A nanobody at the surface of a DUF1203 protein

The target is a DUF1203 domain-containing protein from Actinomycetes: MTTSTSTTTSTSLTTGSSMTTGTSMTASSSMTGAPGTTRPDLRIVPVPAATLRRLREQGYDDFGIPWTVVPGAPGRPVRCCLRRTTPDERVVLISYAPVHHAAFTDRTAPYNEVGPIFVHAEECEGYVEDGGFPSAWREAPQVLRAYAPDGEILDGVLTQPDEDRLAIAADLLREPGVAFVHSRCVGPGCFAFEIRRA

The starting binder is a nanobody: QVQLQESGGGLVQAGGSLRLSCAASGSIFSLLAGGWYRQAPGKQRELVAVINGDKTNYADSVKGRFTISRDNAKNTVYLQMDSLRPEDTAVYYCNALIKLGGNYLYWGQGTQVTVSS

Predicted structure:
């Protein structure tokens, strides 16, 4: 396991998007499957509960879309707690600007993308770190996209479910110019969650 | 690229009116939504009003006094502020949701509104 440390993956950053498969050779987040291993060097950031509380209270999102509760359906990947819903859980689809929330300044960069995300209709318990990749996207490939403090895109790494993707995120965050990392779905490109240094 | 420019701020007495403008300029684009936010000293920036298509929404503190509108030919979003109160004193920022292949959020630089008692 120590021999699978990412000795071949450069931590260098490139401009623009890259759809390359993650090449980090850090083999696993744990030695022999130790359950509940945490990543004290990383902080996984869901959509903040305070933000969702405000939107629920006002009845519309920041782009004027009504807070419209969808009847329960299983398997919705919610960004409030980063898991998939059960059949009795209700959701709302909102427009969300994750770079704005992560890198807000008086000036906007062209990278301040807005897209749809599911969130729980009711306040939930939030995201609980368990040391693993968030369960809503555990089985799906994700692009890890690195951002500068001003919201510029610095790099993108295609990652697979069988890789230590949090270790890949940690490698990206080791670069001083990287302020945060997004996980994004490969096909539709939707925002999933943010990763920062702890 | 796309730039937002606010105008129309200034000093006004309580009970008076101001009209803020937020003009979007730059590359070919579609203006999907516009919003006005404000930030008073020592406070968090808060949503004042948003317009998306024909739908408008307002913070409770301004309902009935403020009106958001848009002129699509001019790519401009307006905030008409009537019955102004000292507590409306803040820097006002516009934002816009712009379609440029994808959907992107842009912000203006802000304009000061000061309401004297």
């Amino acid at each position: 396991m120590t021999t699978s440390t990412s000795t071949t993956t450069s931590t260098s950053l490139t401009t623009g998007s890259s759809m390359t498969t993650g090449t980090s050779m850090t083999a696993s987040s744990s030695m022999t499957g130790a359950p509940g291993t945490t990543r004290p060097d990383l902080r996984i950031v869901p959509v903040p509960a305070a933000t969702l509380r405000r939107l629920r209270e006002q009845g519309y999102d920041d782009f004027g879309i009504p807070w419209t509760v969808v009847p329960g359906a299983p398997g919705r990947p919610v960004r409030c707690c980063l898991r998939r819903t059960t059949p009795d859980e209700r959701v709302v689809l909102i427009s969300y600007a994750p770079v704005h929330h992560a890198a807000f300044t008086d000036r906007t960069a062209p990278y301040n993308e807005v897209g749809p995300i599911f969130v729980h209709a009711e306040e939930c318990e939030g995201y609980v770190e368990d040391g693993g990749f968030p369960s809503a996207w555990r089985e799906a490939p994700q692009v890890l996209r690195a951002y500068a403090p001003d919201g510029e895109i610095l790099d993108g790494v295609l990652t697979q479910p069988d890789e230590d993707r949090l270790a890949i995120a940690a490698d990206l965050l080791r670069e001083p110019g990287v302020a945060f990392v997004h996980s994004r779905c490969v096909g539709p490109g939707c925002f999933a969650f943010e990763i920062r240094r702890a | 690229q796309v730039q937002l420019q606010e105008s129309g701020g200034g000093l006004v007495q309580a009970g008076g009116s101001l009209r803020l403008s937020c003009a979007a300029s730059g590359s070919i684009f579609s203006l999907l939504a516009g919003g006005w936010y404000r930030q008073a000293p020592g406070k968090q920036r808060e949503l004042v009003a948003v317009i998306n298509g024909d739908k408008t929404n307002y913070a409770d503190s301004v309902k009935g006094r403020f009106t958001i509108s848009r002129d699509n030919a001019k790519n401009t979003v307006y905030l008409q502020m009537d019955s102004l109160r000292p507590e409306d004193t803040a820097v006002y920022y516009c934002n816009a949701l712009i379609k440029l292949g994808g959907n992107y959020l842009y912000w203006g630089q802000g304009t000061q509104v000061t309401v004297s008692s």

Residues are numbered sequentially along each chain, not by an antibody scheme. The site consists mostly of loops, in two stretches of the target, Q58 to P66 and A97 to V114. Binder L47, V50 and N57 gather around target Y60, while binder V50, L97 and L105 meet target F63. In the nanobody's CDR3 loop, N103 and L105 form backbone hydrogen bonds with target V114 and N112, respectively, and framework W107 rests on target H100 and F104.

All structures, and all gains or losses in binding, are computed rather than measured. Each trial mutates the baseline, the best design so far.

The first trial changes N to R at position 57, Y to W at position 104 and Y to S at position 106. Predicted binding is greatly reduced, and the starting design remains the baseline. There, binder N57 lies against target Y60, binder Y104 covers target P110 and E113, and binder Y106 grazes target T108 and P110. The variant cannot be placed reliably on the target. Enlarging two side chains that are already in contact may crowd the interface, but no single mutation can be blamed.

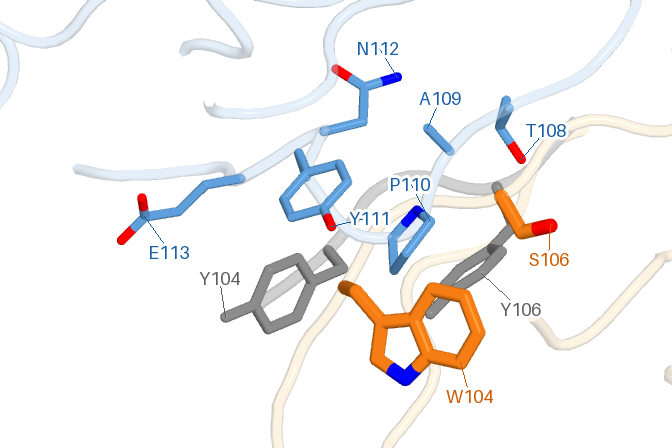
Y to W at position 104 and Y to S at position 106 are overlaid on the baseline pose, with old side chains gray, new ones orange and target T108 to E113 blue. Here and below, any dashes link polar atoms that lie close in one sampled model; some don't hold up in repeat predictions, and the text doesn't count them.

Y to L at position 58, in CDR2, is expected to enhance affinity, and this variant becomes the baseline. Binder Y58 uses its backbone to hydrogen-bond with target Y60, whereas L58 only brushes that residue. The aromatic ring thus appears dispensable, although these contacts do not explain why leucine does better.

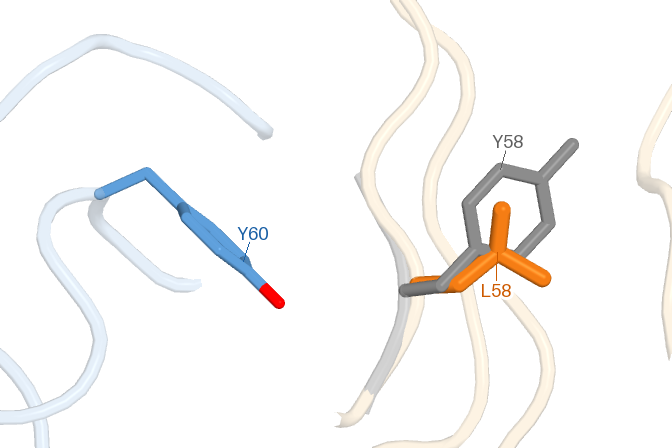
Y to L at position 58 is shown beside target Y60.

The next trial changes L to N at position 32, in CDR1. It underperforms badly in silico and is dropped. Neither side chain keeps a lasting contact with the target, so the interface offers no direct explanation. One possibility is that the hydrophobic leucine supports the nanobody's own loops in a way that polar asparagine cannot.

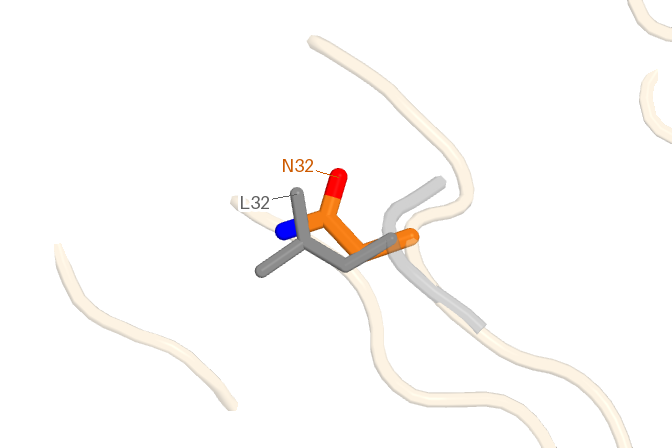
L to N at position 32 is shown, with no target residue near enough to draw.

With K to N at position 55, in CDR2, predicted binding is essentially unchanged, and the baseline keeps its lysine. K55 has no persistent partner on the target, and the shorter, neutral N55 just reaches target G64 and P66. Such a glancing contact seems to add little.

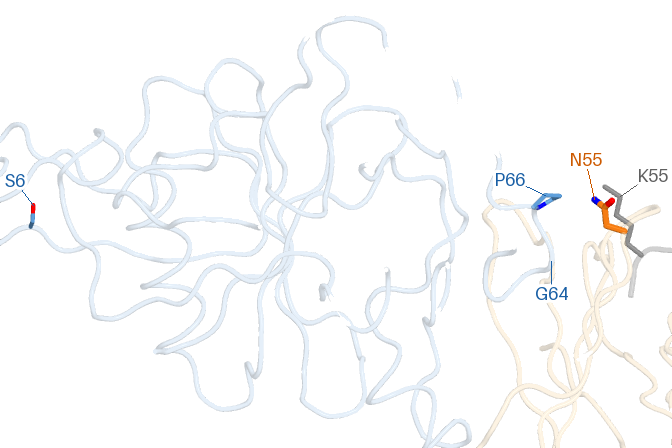
K to N at position 55 appears with target S6, G64 and P66.

Combining I to D at position 28, G to D at position 53 and K to N at position 55 is predicted to boost binding, and all three mutations enter the baseline. Positions 28 and 53 make no steady target contact before or after, and N55 again skims target G64 and P66. A neighbour changes, however: binder N52, already hydrogen-bonded to the backbone of target F63, now also bonds to that of G64. The mutations may settle CDR2 into a shape that presents this amide better. Since the mutation at position 55 is neutral alone, one or both aspartates probably contribute, perhaps in concert with it.

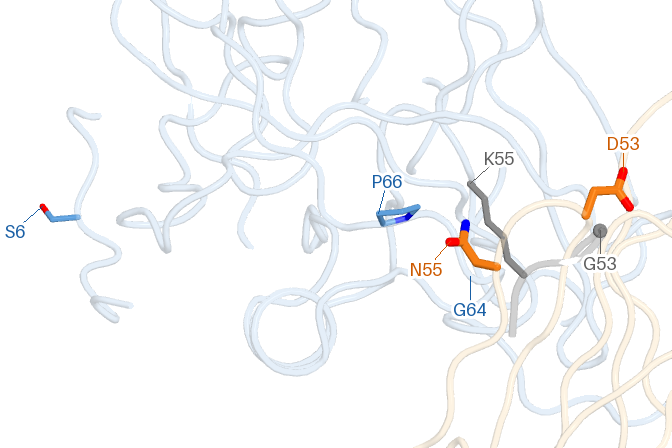
K to N at position 55 and G to D at position 53 are drawn with target S6, G64 and P66.

N to E at position 55 is expected to reduce affinity, so asparagine stays. Glutamate retains the faint contact with target P66 but loses the one with G64. That loss is unlikely to be the whole cause, since lysine holds neither contact and does about as well as asparagine in the earlier comparison. The negative charge may be unwelcome, perhaps because binder D53 is now close in the sequence.

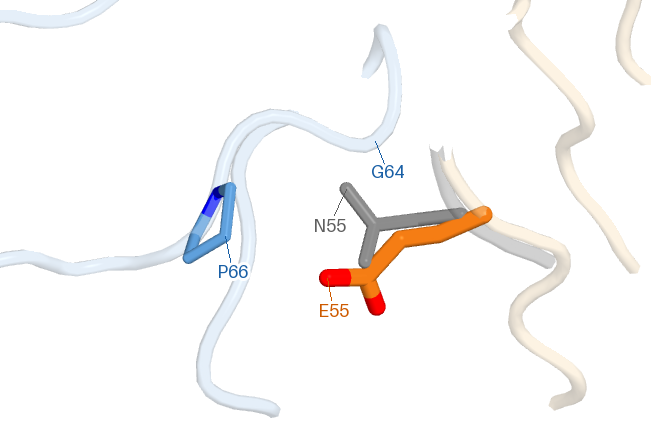
N to E at position 55 is seen alongside target G64 and P66.

The following trial brings together N to I at position 52, L to I at position 97 and Y to W at position 106. It is predicted to diminish binding sharply and is not kept. No dependable pose emerges. Isoleucine has no polar side-chain group to reproduce the bonds from binder N52 to the backbone of target F63 and G64. At position 97, it branches closer to the main chain than leucine and may fit less well against target F63 and V114. Binder Y106 only grazes target A109 and P110. The lost amide is a plausible cause, though it is not tested alone.

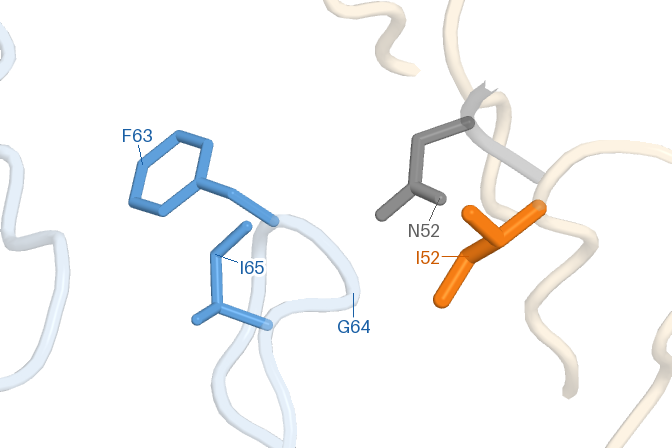
N to I at position 52 is shown with target F63, G64 and I65.

A variant with A to Q at position 33, N to Y at position 52 and L to N at position 58 underperforms by a wide margin in silico, leaving the baseline in place. Its position on the target is uncertain. In the baseline, binder A33 lightly touches target F63, and binder L58 does the same with target Y60. Glutamine and tyrosine both add bulk near target F63, and tyrosine is unlikely to reproduce the short reach of N52 to the target backbone. The effects cannot be separated.

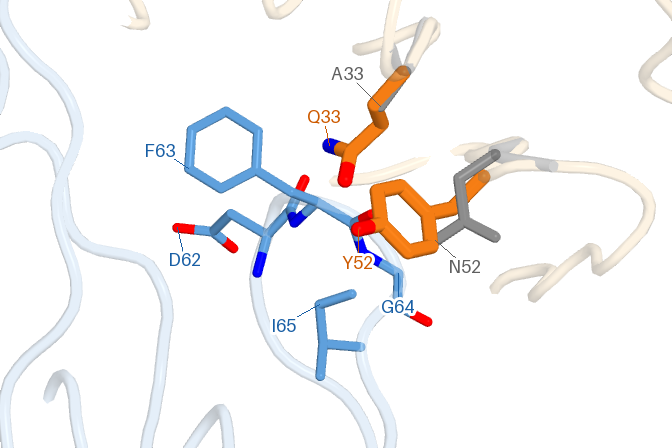
A to Q at position 33 and N to Y at position 52 are laid onto the baseline pose beside target D62 to I65.

Y to N at position 104, in CDR3, is expected to reduce affinity greatly, and tyrosine is retained. Its ring lies against target P110 and E113, whereas asparagine holds no stable contact and the nanobody adopts a different pose. Aromatic faces pair well with proline rings, so tyrosine probably helps to seat CDR3 with a surface that a small amide cannot supply.

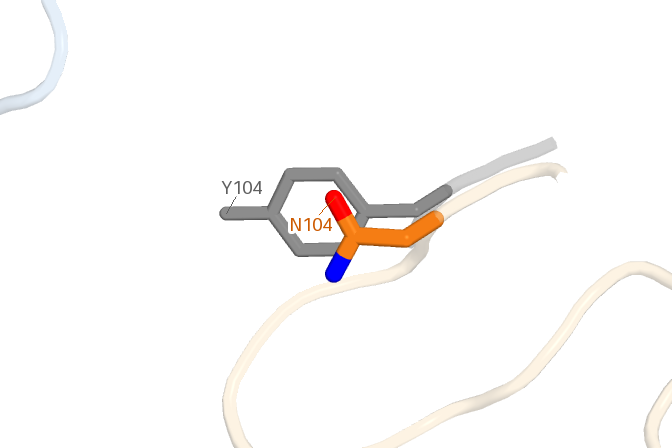
Y to N at position 104 is shown with the baseline binder laid onto the variant's pose and no target residue in drawing range.

Next come L to F at position 58, Y to F at position 104 and L to G at position 105. Predicted binding is much reduced, and the set is discarded. The variant has no convincing pose. In the baseline, binder L105 nestles against target F63, A97 and H100 while its backbone bonds to target N112. Glycine removes that hydrophobic side chain and makes the backbone more flexible, so it is the likeliest cause. Phenylalanine at position 104 keeps a ring, and position 58 is at the fringe of the interface, but neither mutation can be cleared.

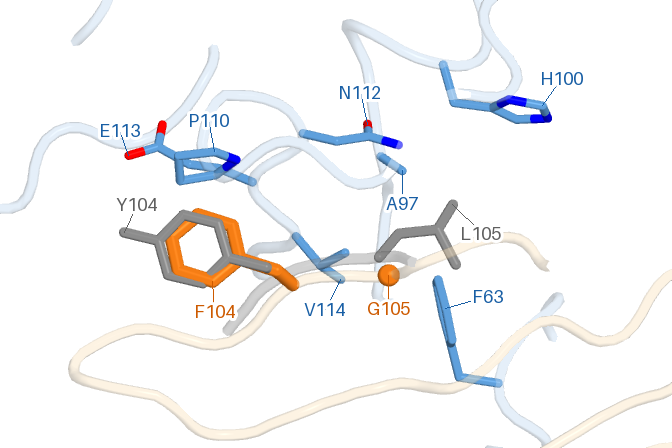
L to G at position 105 and Y to F at position 104 are overlaid on the baseline pose, among target residues including F63, H100, P110 and N112.

N to H at position 57 is predicted to diminish binding severely, and the baseline stands. Binder N57 fits against target Y60, but with histidine the complex cannot be modelled with confidence. Although histidine can stack on tyrosine, its ring may be too large for this spot.

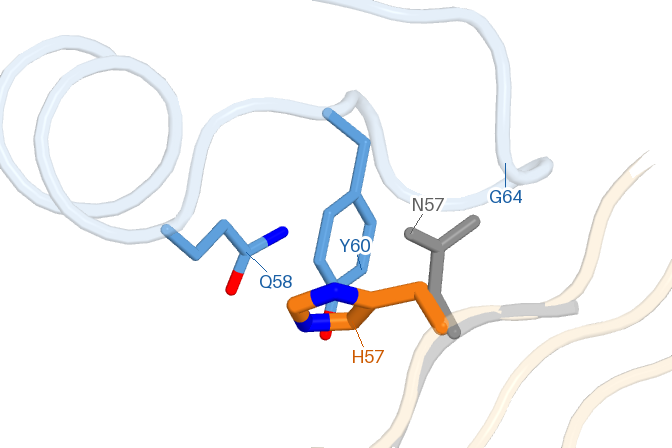
N to H at position 57 is placed on the baseline pose near target Q58, Y60 and G64.

N to R at position 57, now on its own, also underperforms heavily in silico and is set aside. The contact with target Y60 gives way to an uncertain pose, which suggests that a long, charged side chain is poorly accommodated. This mutation could account for the first trial's result, so the effects of its two companions there remain unknown.

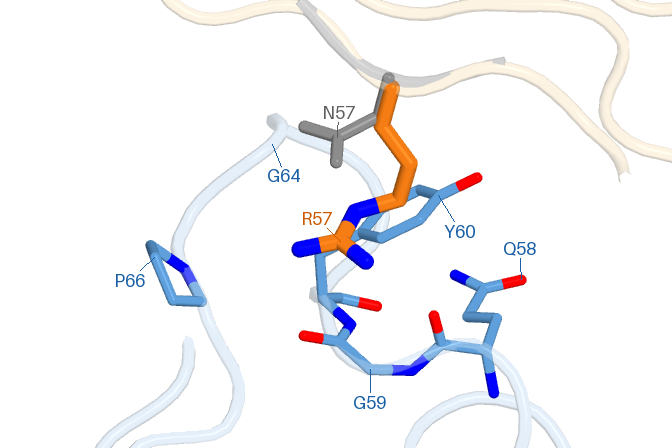
N to R at position 57 is superimposed on the baseline pose with target Q58, G59, Y60, G64 and P66.

Another trial joins N to K at position 55, N to H at position 57 and L to Y at position 58. It is expected to reduce affinity steeply, and none of the mutations is adopted. Baseline residues 57 and 58 adjoin target Y60 and residue 55 skims target G64 and P66, but the variant finds no reliable placement. Restoring the starting residues at positions 55 and 58 evidently does not rescue the histidine.

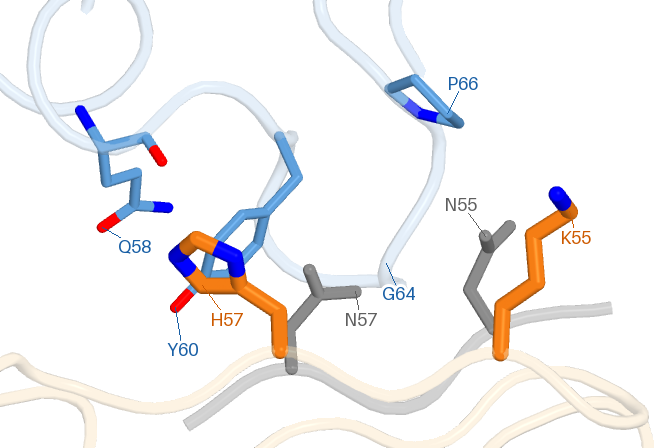
N to H at position 57 and N to K at position 55 are laid onto the baseline pose by target Q58, Y60, G64 and P66.

With N to Y at position 57, predicted binding is greatly reduced, and asparagine remains. No trustworthy pose replaces its contact with target Y60. Histidine, arginine and tyrosine differ in chemistry but are all larger than asparagine, so limited room is the simplest inference. A specific need for the amide is also possible.

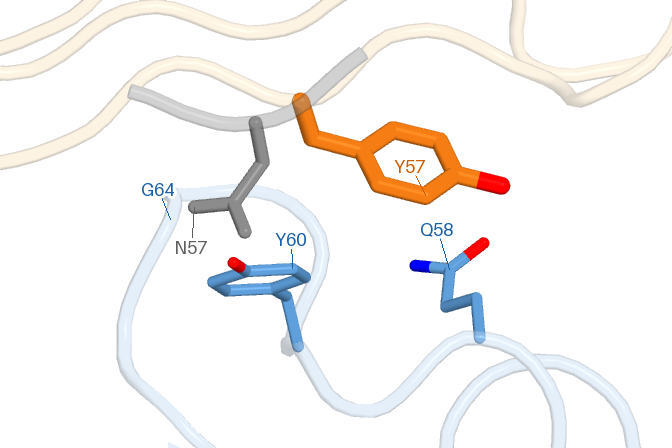
N to Y at position 57 appears beside target Q58, Y60 and G64.

Changing A to L at position 33, L to D at position 58 and L to V at position 105 is predicted to diminish binding strongly, and the baseline is kept. The nanobody shifts to another pose. Binder L33 lies against target Y60, G64 and P66, whereas alanine only grazes F63, and binder D58 loses the light touch on target Y60. Binder V105 merely brushes Y60, giving up leucine's contacts with target F63, A97 and H100 and the backbone bonds to N112. The new contacts apparently fail to compensate, though which mutation drives the shift is unresolved.

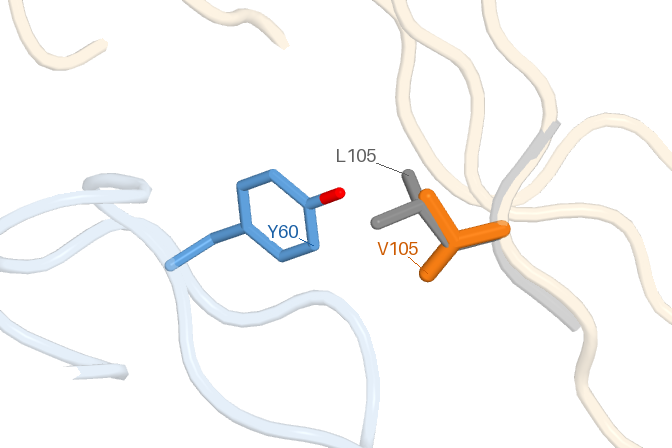
L to V at position 105 is shown near target Y60, with the baseline binder laid onto the variant's pose.

The best design overall carries I to D at position 28, G to D at position 53, K to N at position 55 and Y to L at position 58. It far outperforms the starting nanobody in silico, and its interface is modelled with moderate confidence.

Its sequence is: QVQLQESGGGLVQAGGSLRLSCAASGSDFSLLAGGWYRQAPGKQRELVAVINDDNTNLADSVKGRFTISRDNAKNTVYLQMDSLRPEDTAVYYCNALIKLGGNYLYWGQGTQVTVSS

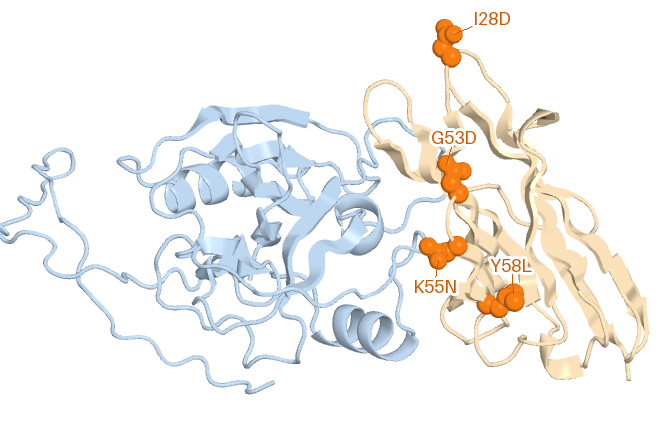
The whole final complex shows the target in pale blue, the binder in pale orange and the side chains that differ from the start as orange spheres.

The predictions favor a binder that covers target Y60 and F63 with aliphatic side chains, supplied by L47, V50, L97 and L105. In CDR3, they favor backbone pairing from positions 103 and 105 to target V114 and N112, with tyrosine at position 104 against target P110, while framework W107 engages target H100. In CDR2, they favor compact amides: N52 for the backbone of target F63 and G64, and N57 beside target Y60.

The predicted gains come from outside this core, through leucine at binder position 58 and the combination of D28, D53 and N55. Single mutations argue against larger residues at position 57, asparagine at position 32 or 104 and, less strongly, glutamate at position 55. Replacing N52 or shortening L105 also looks unfavorable, although that evidence comes only from combined mutations.